Engineer: One leucine on a target strand is surrounded by tyrosines and a valine from the starting binder. The target is a Mycobacterium protein annotated as a cullin, a subunit of E3 ubiquitin ligase, and the binder is a 63-residue minibinder.

Target: MRALLPFADGRAESAMESEARLVMIDRGLPLPELQHPIVGRDGELWRVDFAWPTTRLAAEYESIDWHVGREAMLRDKTRWAKIQELGWTIIPIVVDDVRREPDRLADRIATHLNRPRLAS

Starting binder: QTAEELLDFLYYAYEQGIDSKIFFPIGYPIYDYFRKRGLNEYARAVAELVQREAEEVEAEKAQ

In silico complex, binder last:
């Protein structure tokens, strides 16, 4: 039921997910899983904005919020480290990646998907 | 009580085989609810169930 979802957060996440996903579609990348769960060794449940689980690649939109405190930044870095310890690669996406440099974003994702040994 | 009811609901949804695109958004707020209240045993149970569903989805995609 929609009442169980946070509407304000869902709207913001959906908009950025849609824009980034269109970049991926337009450039022929495999479509990611959205809002995919990753469970830590201590039973922590995280969600990542985009995931390619078979290659253990994740990507997240990073807000450039000038008011983010030091504690929140350290918490995010710790979370990322733990995700990487589980064997995931996690890369950041910022708004300019999507809106100003979509080709570079797609190339970065493709590199991590290990497609180009042939373009590899 | 409420914690047990939420966890029971999530197990029921899992057992009914609902699509993961519906299941995960249900699981996340229930997990957050338990963590915010310090109900870590319940939060862990949610995480374990979500992981089980995610592993099943991965196995299906690997085929």

Analyst: That is the target's Leu45, which lies near its Pro37 and Val39, facing the binder's second and third helices. All structures and binding effects here are computed, not measured. Replacements are always in the binder, and each variant is compared with the baseline, the best design so far.

Engineer: Imagine Lys21Leu + Pro29Val + Asp32Glu. Lys21 grazes target Glu33, Pro29 has no steady contact, and Asp32 forms a salt bridge with target Arg47. How does affinity compare?

Analyst: Predicted affinity is comparable, so the baseline stays. No new residue holds a contact, and binder Arg44 loses its hydrogen bond to the backbone of target Asp42. That bond and the salt bridge both seem dispensable.

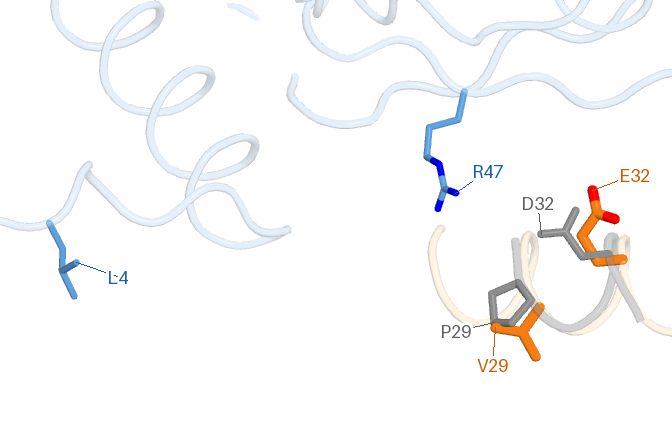
Pro29Val and Asp32Glu with target Leu4 and Arg47; close-ups show old side chains in gray, new ones in orange and target residues in blue. Each close-up shows one of several predicted models, with close polar atoms joined by dashes; the text counts only contacts that most of the models share.

Engineer: Tyr31 rests on target Glu44 and Leu45 and hydrogen-bonds to the Leu45 backbone, while Arg35 brushes that glutamate. Does Tyr31Lys + Asp32Asn + Arg35Phe compromise recognition?

Analyst: Yes, severely in the prediction, which finds no reliable placement for the binder. Since the Asp32 bridge looks expendable, I suspect the loss of Tyr31's ring and hydrogen bond, though the replacements cannot be separated.

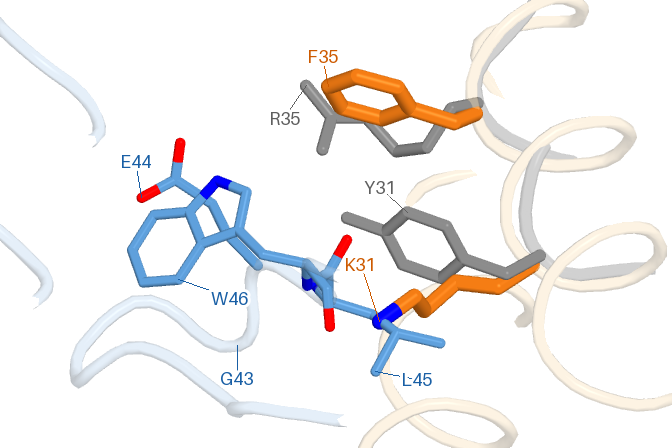
Tyr31Lys and Arg35Phe laid onto the baseline pose, beside target Gly43 to Trp46.

Engineer: Tyr28 contacts target Gln35, Pro37, Leu45 and Arg47, hydrogen-bonding to the Gln35 backbone. Glu58 lies against target Pro53 and pairs with Arg56, and Lys61 pairs with target Glu33. Explain what Tyr28Phe + Glu58Ala + Lys61Gln does.

Analyst: It leaves modelled binding about unchanged and is not kept. Phe28 gives up Gln35 but retains the other packing, and Ala58 only skims target Pro53 and Thr54. Gln61 hydrogen-bonds to Glu33 and meets Pro53, perhaps offsetting the lost salt bridges.

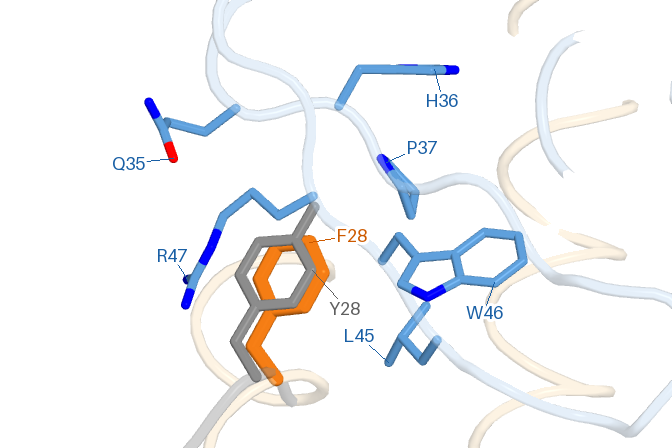
Tyr28Phe with target Gln35, Pro37, Leu45 and Arg47.

Engineer: Phe24 sits on target Pro37, Ala47 on target Val39, and Lys61 against target Glu33. How would affinity compare with Phe24Ile + Ala47Leu + Lys61Tyr?

Analyst: It is predicted to be far lower, with no dependable pose. Leucine may be too large where alanine already reaches Val39, or isoleucine may cover the proline less well than a flat ring. Tyr61 could also contribute.

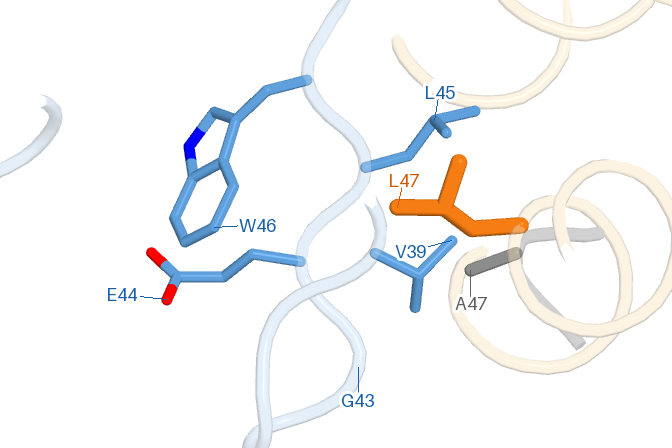
Ala47Leu laid onto the baseline pose, near target Val39 and Leu45.

Engineer: Does Lys21Ser + Phe24Tyr + Tyr31Met compromise recognition? The old residues touch target Glu33 faintly, Pro37, and Glu44 with Leu45, respectively.

Analyst: Yes, predicted recognition falls sharply, and the binder's position becomes uncertain. Tyr24 preserves a ring and Lys21 contributes little, so the likeliest cause is Met31, which lacks tyrosine's ring and hydroxyl.

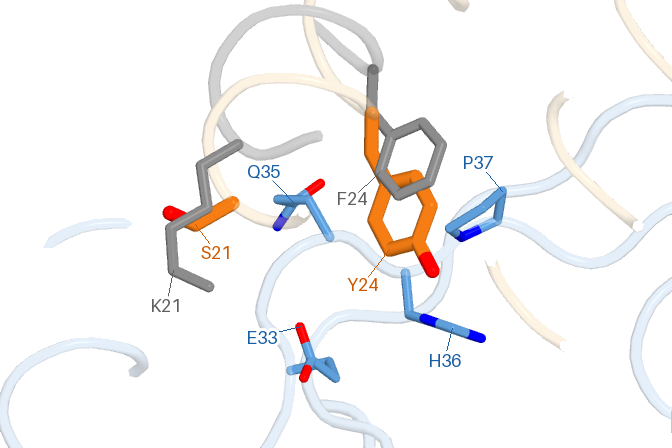
Phe24Tyr and Lys21Ser with target Glu33, Gln35, His36 and Pro37.

Engineer: Explain the effect of Pro29Gly + Tyr42Asp + Arg44Lys. Of the old residues, only Arg44 engages the target, through the backbone of Asp42.

Analyst: It enhances predicted binding and becomes the baseline. Gly29 and the binder's new Asp42 make no steady contact, while Lys44 merely brushes target Asp42 and Gly43. The contacts do not explain the gain. Removing a proline from the second helix might ease its shape, but that is conjecture.

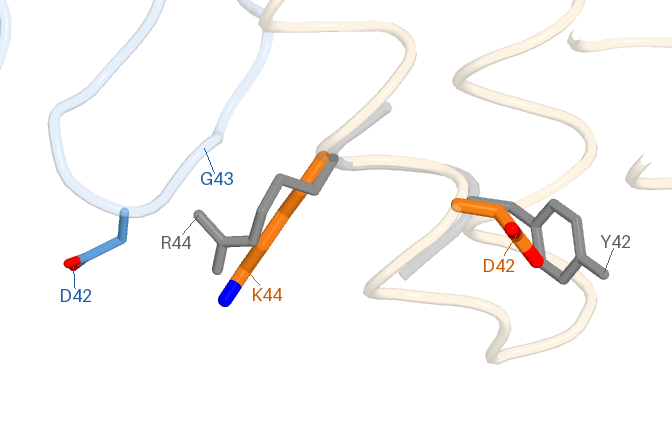
Arg44Lys and Tyr42Asp with the target's Asp42 and Gly43.

Engineer: Imagine Glu4Gln + Tyr28Phe + Lys61Leu on that baseline. Glu4 has no lasting contact, Tyr28 packs on target Pro37, Leu45 and Arg47 and bonds to the Gln35 backbone, and Lys61 pairs with target Glu33. Where does affinity land?

Analyst: Higher, by prediction, so these replacements carry forward too. Gln4 stays clear of the target, and Phe28 keeps the packing without the hydrogen bond. Leu61 lies against target Glu33 and Pro53, and binder Asp32 loses its salt bridge. Nonpolar cover for Pro53 may be worth more than those polar links, although no replacement can take sole credit.

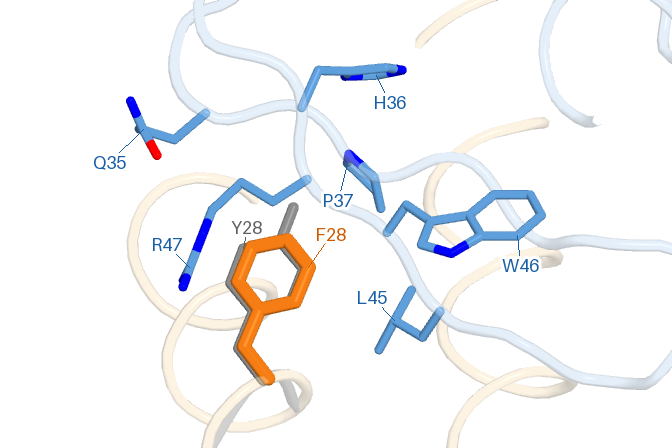
Tyr28Phe among target Gln35, Pro37, Leu45 and Arg47.

Engineer: Phe28 and Tyr31 now flank target Leu45, and Ala54 just reaches target His36 and Pro37. Does Phe28Asp + Tyr31Trp + Ala54Lys compromise recognition?

Analyst: Yes, the computed loss is large, and no trustworthy pose emerges. Aspartate would put a charge against a largely nonpolar patch, while tryptophan and lysine may crowd their sites.

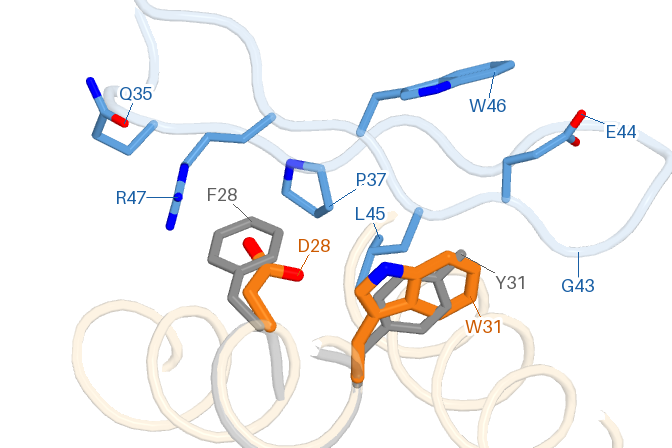
Tyr31Trp and Phe28Asp laid onto the baseline pose, with target Pro37, Glu44, Leu45 and Arg47.

Engineer: What does Lys21Glu + Leu49Ile + Glu56Val do to binding? None of those positions touches the baseline's target steadily.

Analyst: Predicted binding is essentially unchanged, and the baseline stands. The new residues also make no steady contact, though binder Lys44 settles against target Gly43. These positions probably lie outside the working interface, which would explain why even a charge reversal passes.

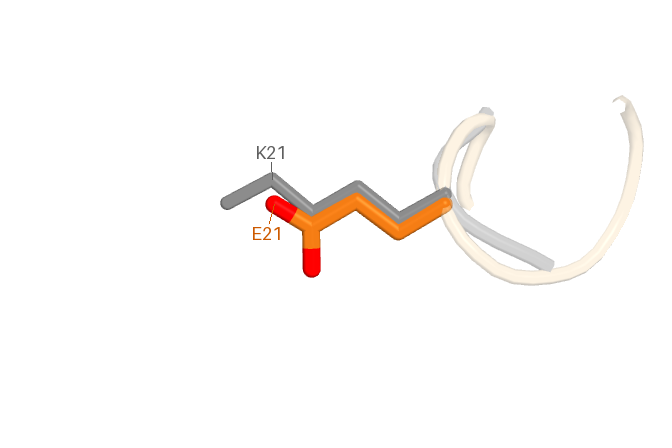
Lys21Glu, with no target residue close enough to draw.

Engineer: Ile30, Asn40 and Leu49 likewise lack steady contacts. How would affinity compare with Ile30Leu + Asn40Tyr + Leu49Ile?

Analyst: It is expected to be similar, so the variant is set aside. Tyr40 and Ile49 stay off the target. Binder Leu30 and Leu6 now meet target Phe7, and binder Phe9 meets target Ala3 and Leu4. This extra packing near the target's N-terminus apparently adds little.

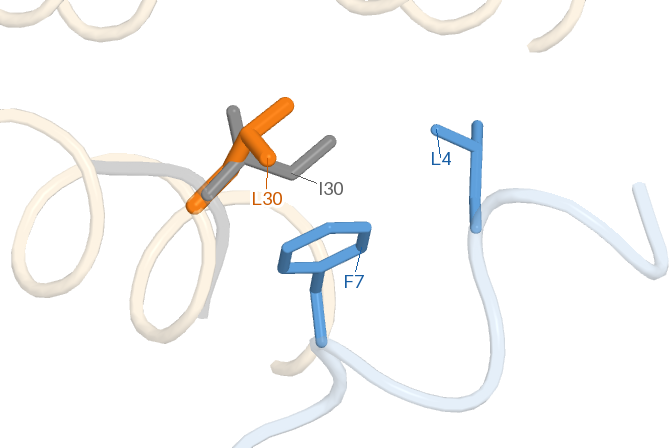
Ile30Leu with target Leu4 and Phe7, the old binder laid onto the new pose.

Engineer: Both Phe24 and Phe28 cover target Pro37, and Glu58 contacts target Pro53 and Arg56. Does Phe24Tyr + Phe28Tyr + Glu58Lys compromise recognition?

Analyst: No, modelled recognition is about the same, and the baseline remains. Both tyrosines preserve the packing, Tyr28 regains the bond to target Gln35, and binder Asp32 pairs with target Arg47 again. Lys58 lies on target Pro53 and Thr54, with its positive charge near Arg56. Gains and losses may cancel, but either ring seems acceptable at 24 and 28.

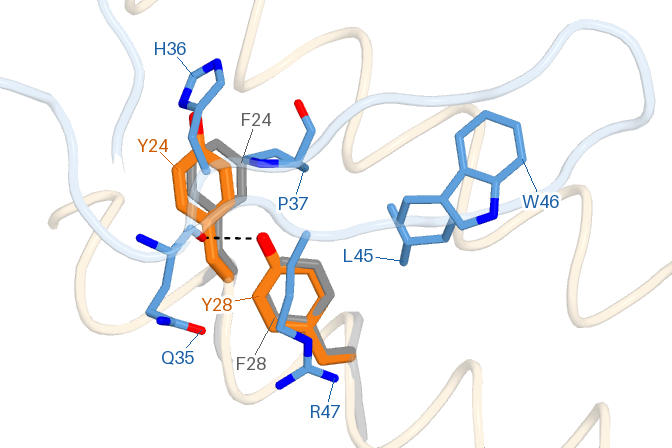
Phe28Tyr and Phe24Tyr with target Gln35, Pro37, Leu45 and Arg47.

Engineer: Explain what Tyr31His + Glu58Gln + Leu61Gln does. Tyr31 holds target Glu44 and Leu45, Glu58 holds Pro53 and Arg56, and Leu61 covers Glu33 and Pro53.

Analyst: It impairs predicted binding and is dropped. His31 keeps the packing but hydrogen-bonds to the backbone of target Gly43 instead of Leu45, and binder Arg35 also bonds to Gly43. Gln58 retains only Pro53, and Gln61 scarcely reaches Glu33. As position 58 has tolerated larger changes, the moved bond and the missing leucine are likelier causes.

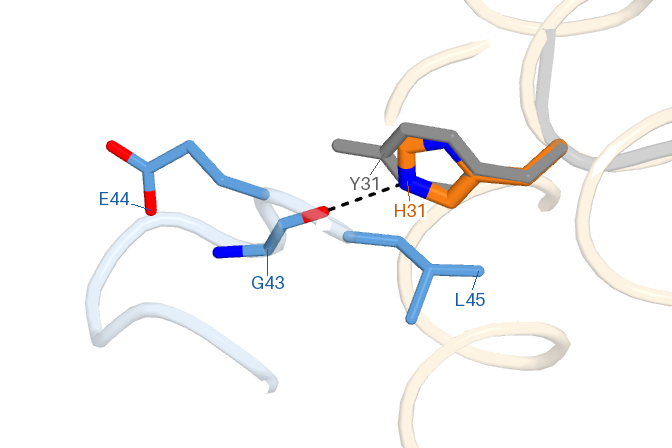
Tyr31His with target Gly43, Glu44 and Leu45, the old binder laid onto the new pose.

Engineer: Imagine Phe28Asn + Tyr31Phe + Gln51Arg, replacing the rings on target Leu45 and the glutamine on target Val39. What happens to affinity?

Analyst: It is predicted to be much lower, with no convincing pose. Asn28 offers little nonpolar surface, Phe31 lacks a hydroxyl to reach the target backbone, and Arg51 brings bulk and charge to a valine. Any of these could matter.

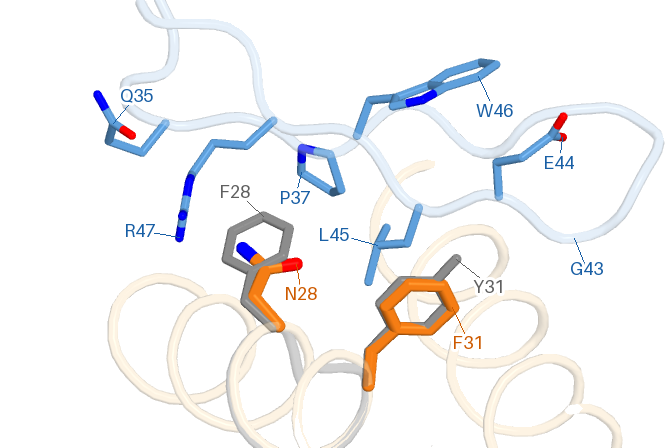
Phe28Asn and Tyr31Phe laid onto the baseline pose, with target Pro37, Glu44, Leu45 and Arg47.

Engineer: Gln51 lies on target Val39, while Glu58 and Leu61 share target Pro53 and reach Arg56 and Glu33, respectively. Does Gln51Met + Glu58Tyr + Leu61Tyr compromise recognition?

Analyst: Yes, heavily in the prediction, and the binder shifts. Met51 still meets Val39, Tyr58 packs against Pro53 and hydrogen-bonds to target His36, and Tyr61 bonds to Glu33. The large rings may push the third helix out of place, at a cost the new bonds cannot repay.

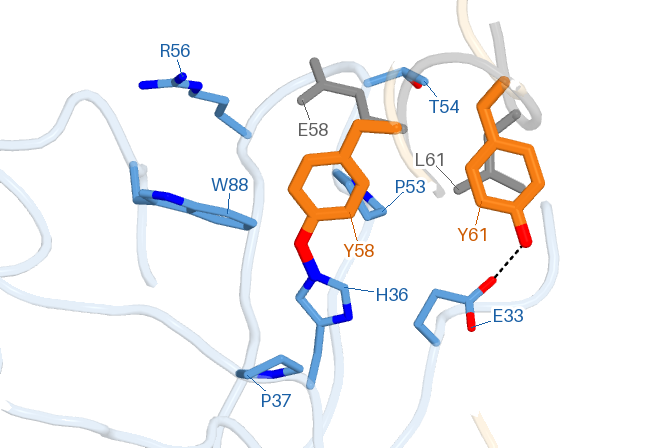
Glu58Tyr and Leu61Tyr with target Glu33, His36, Pro53 and Arg56.

Engineer: Gly27 grazes target Leu45, Lys44 grazes target Asp42 and Gly43, and Leu61 rests on target Glu33 and Pro53. What does Gly27Ala + Lys44Arg + Leu61His do to binding?

Analyst: It greatly impairs computed binding. Ala27 and Arg44 keep the same faint contacts, but His61 has no steady partner. Lost cover on Pro53 may contribute, and alanine might crowd a tight spot, yet the contacts hardly explain so large a drop.

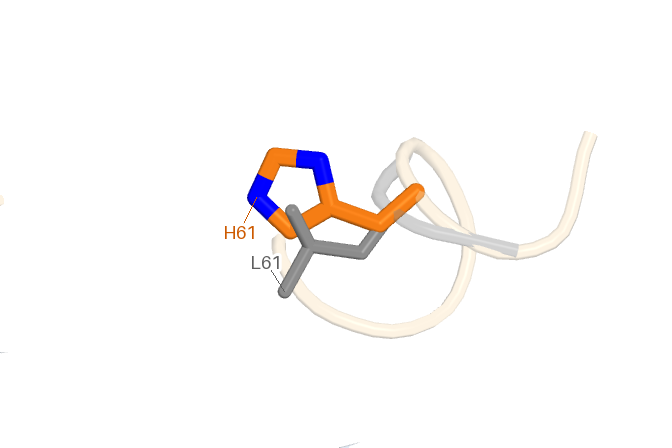
Leu61His with the old binder laid onto the new pose and no target residue close enough to draw.

Engineer: Phe28 spans target Pro37, Leu45 and Arg47, Tyr31 bonds to the Leu45 backbone, and Glu58 pairs with target Arg56. How would affinity compare with Phe28Val + Tyr31His + Glu58Asp?

Analyst: It is predicted to be far lower, and the pose moves. Val28 reaches only Leu45. His31, along with binder Arg35, again bonds to target Gly43, and Asp58 trades Arg56 for a hydrogen bond to target His36 while staying on Pro53. Valine is probably too small to do the ring's work, compounding the change at 31.

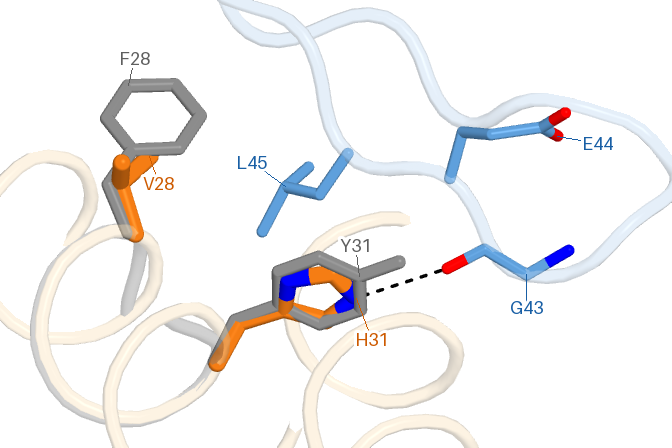
Phe28Val and Tyr31His with target Gly43, Glu44 and Leu45, the old binder laid onto the new pose.

Engineer: Which design comes out best overall?

Analyst: The one carrying Glu4Gln + Tyr28Phe + Pro29Gly + Tyr42Asp + Arg44Lys + Lys61Leu. It is predicted to bind better than the start, with a confidently modelled interface.

Final binder: QTAQELLDFLYYAYEQGIDSKIFFPIGFGIYDYFRKRGLNEDAKAVAELVQREAEEVEAELAQ

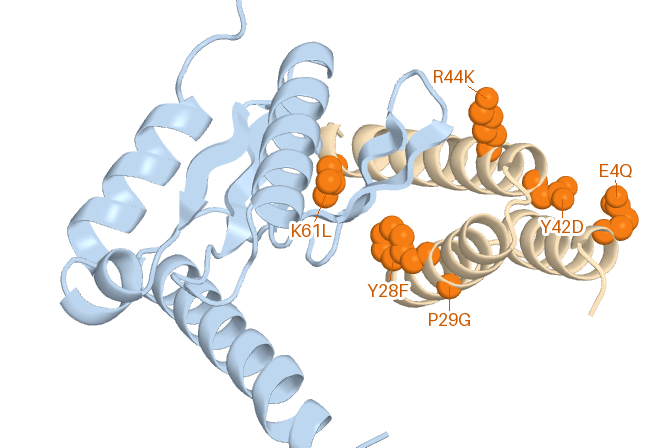
The final complex, with the target in pale blue, the binder in pale orange and side chains that differ from the start as orange spheres.

Engineer: So what does this target want from a binder?

Analyst: The predictions favor close packing over its Pro37 and Leu45, using phenylalanine or tyrosine at binder positions 24 and 28, supported by Val50. They favor Tyr31, with its bond to the Leu45 backbone. Every variant replacing it fares worse, although it never changes alone. Binder Ala47 and Gln51 are best retained against target Val39, and Leu61 suits target Glu33 and Pro53. Salt bridges appear secondary, including the one binder Glu58 keeps with target Arg56.

The predictions argue against small or strongly polar residues at 28 and, more tentatively, against added bulk at 27, 47 and 54 or rings at 58 and 61. Extra contacts, whether hydrogen bonds or peripheral packing, do not by themselves improve predicted binding.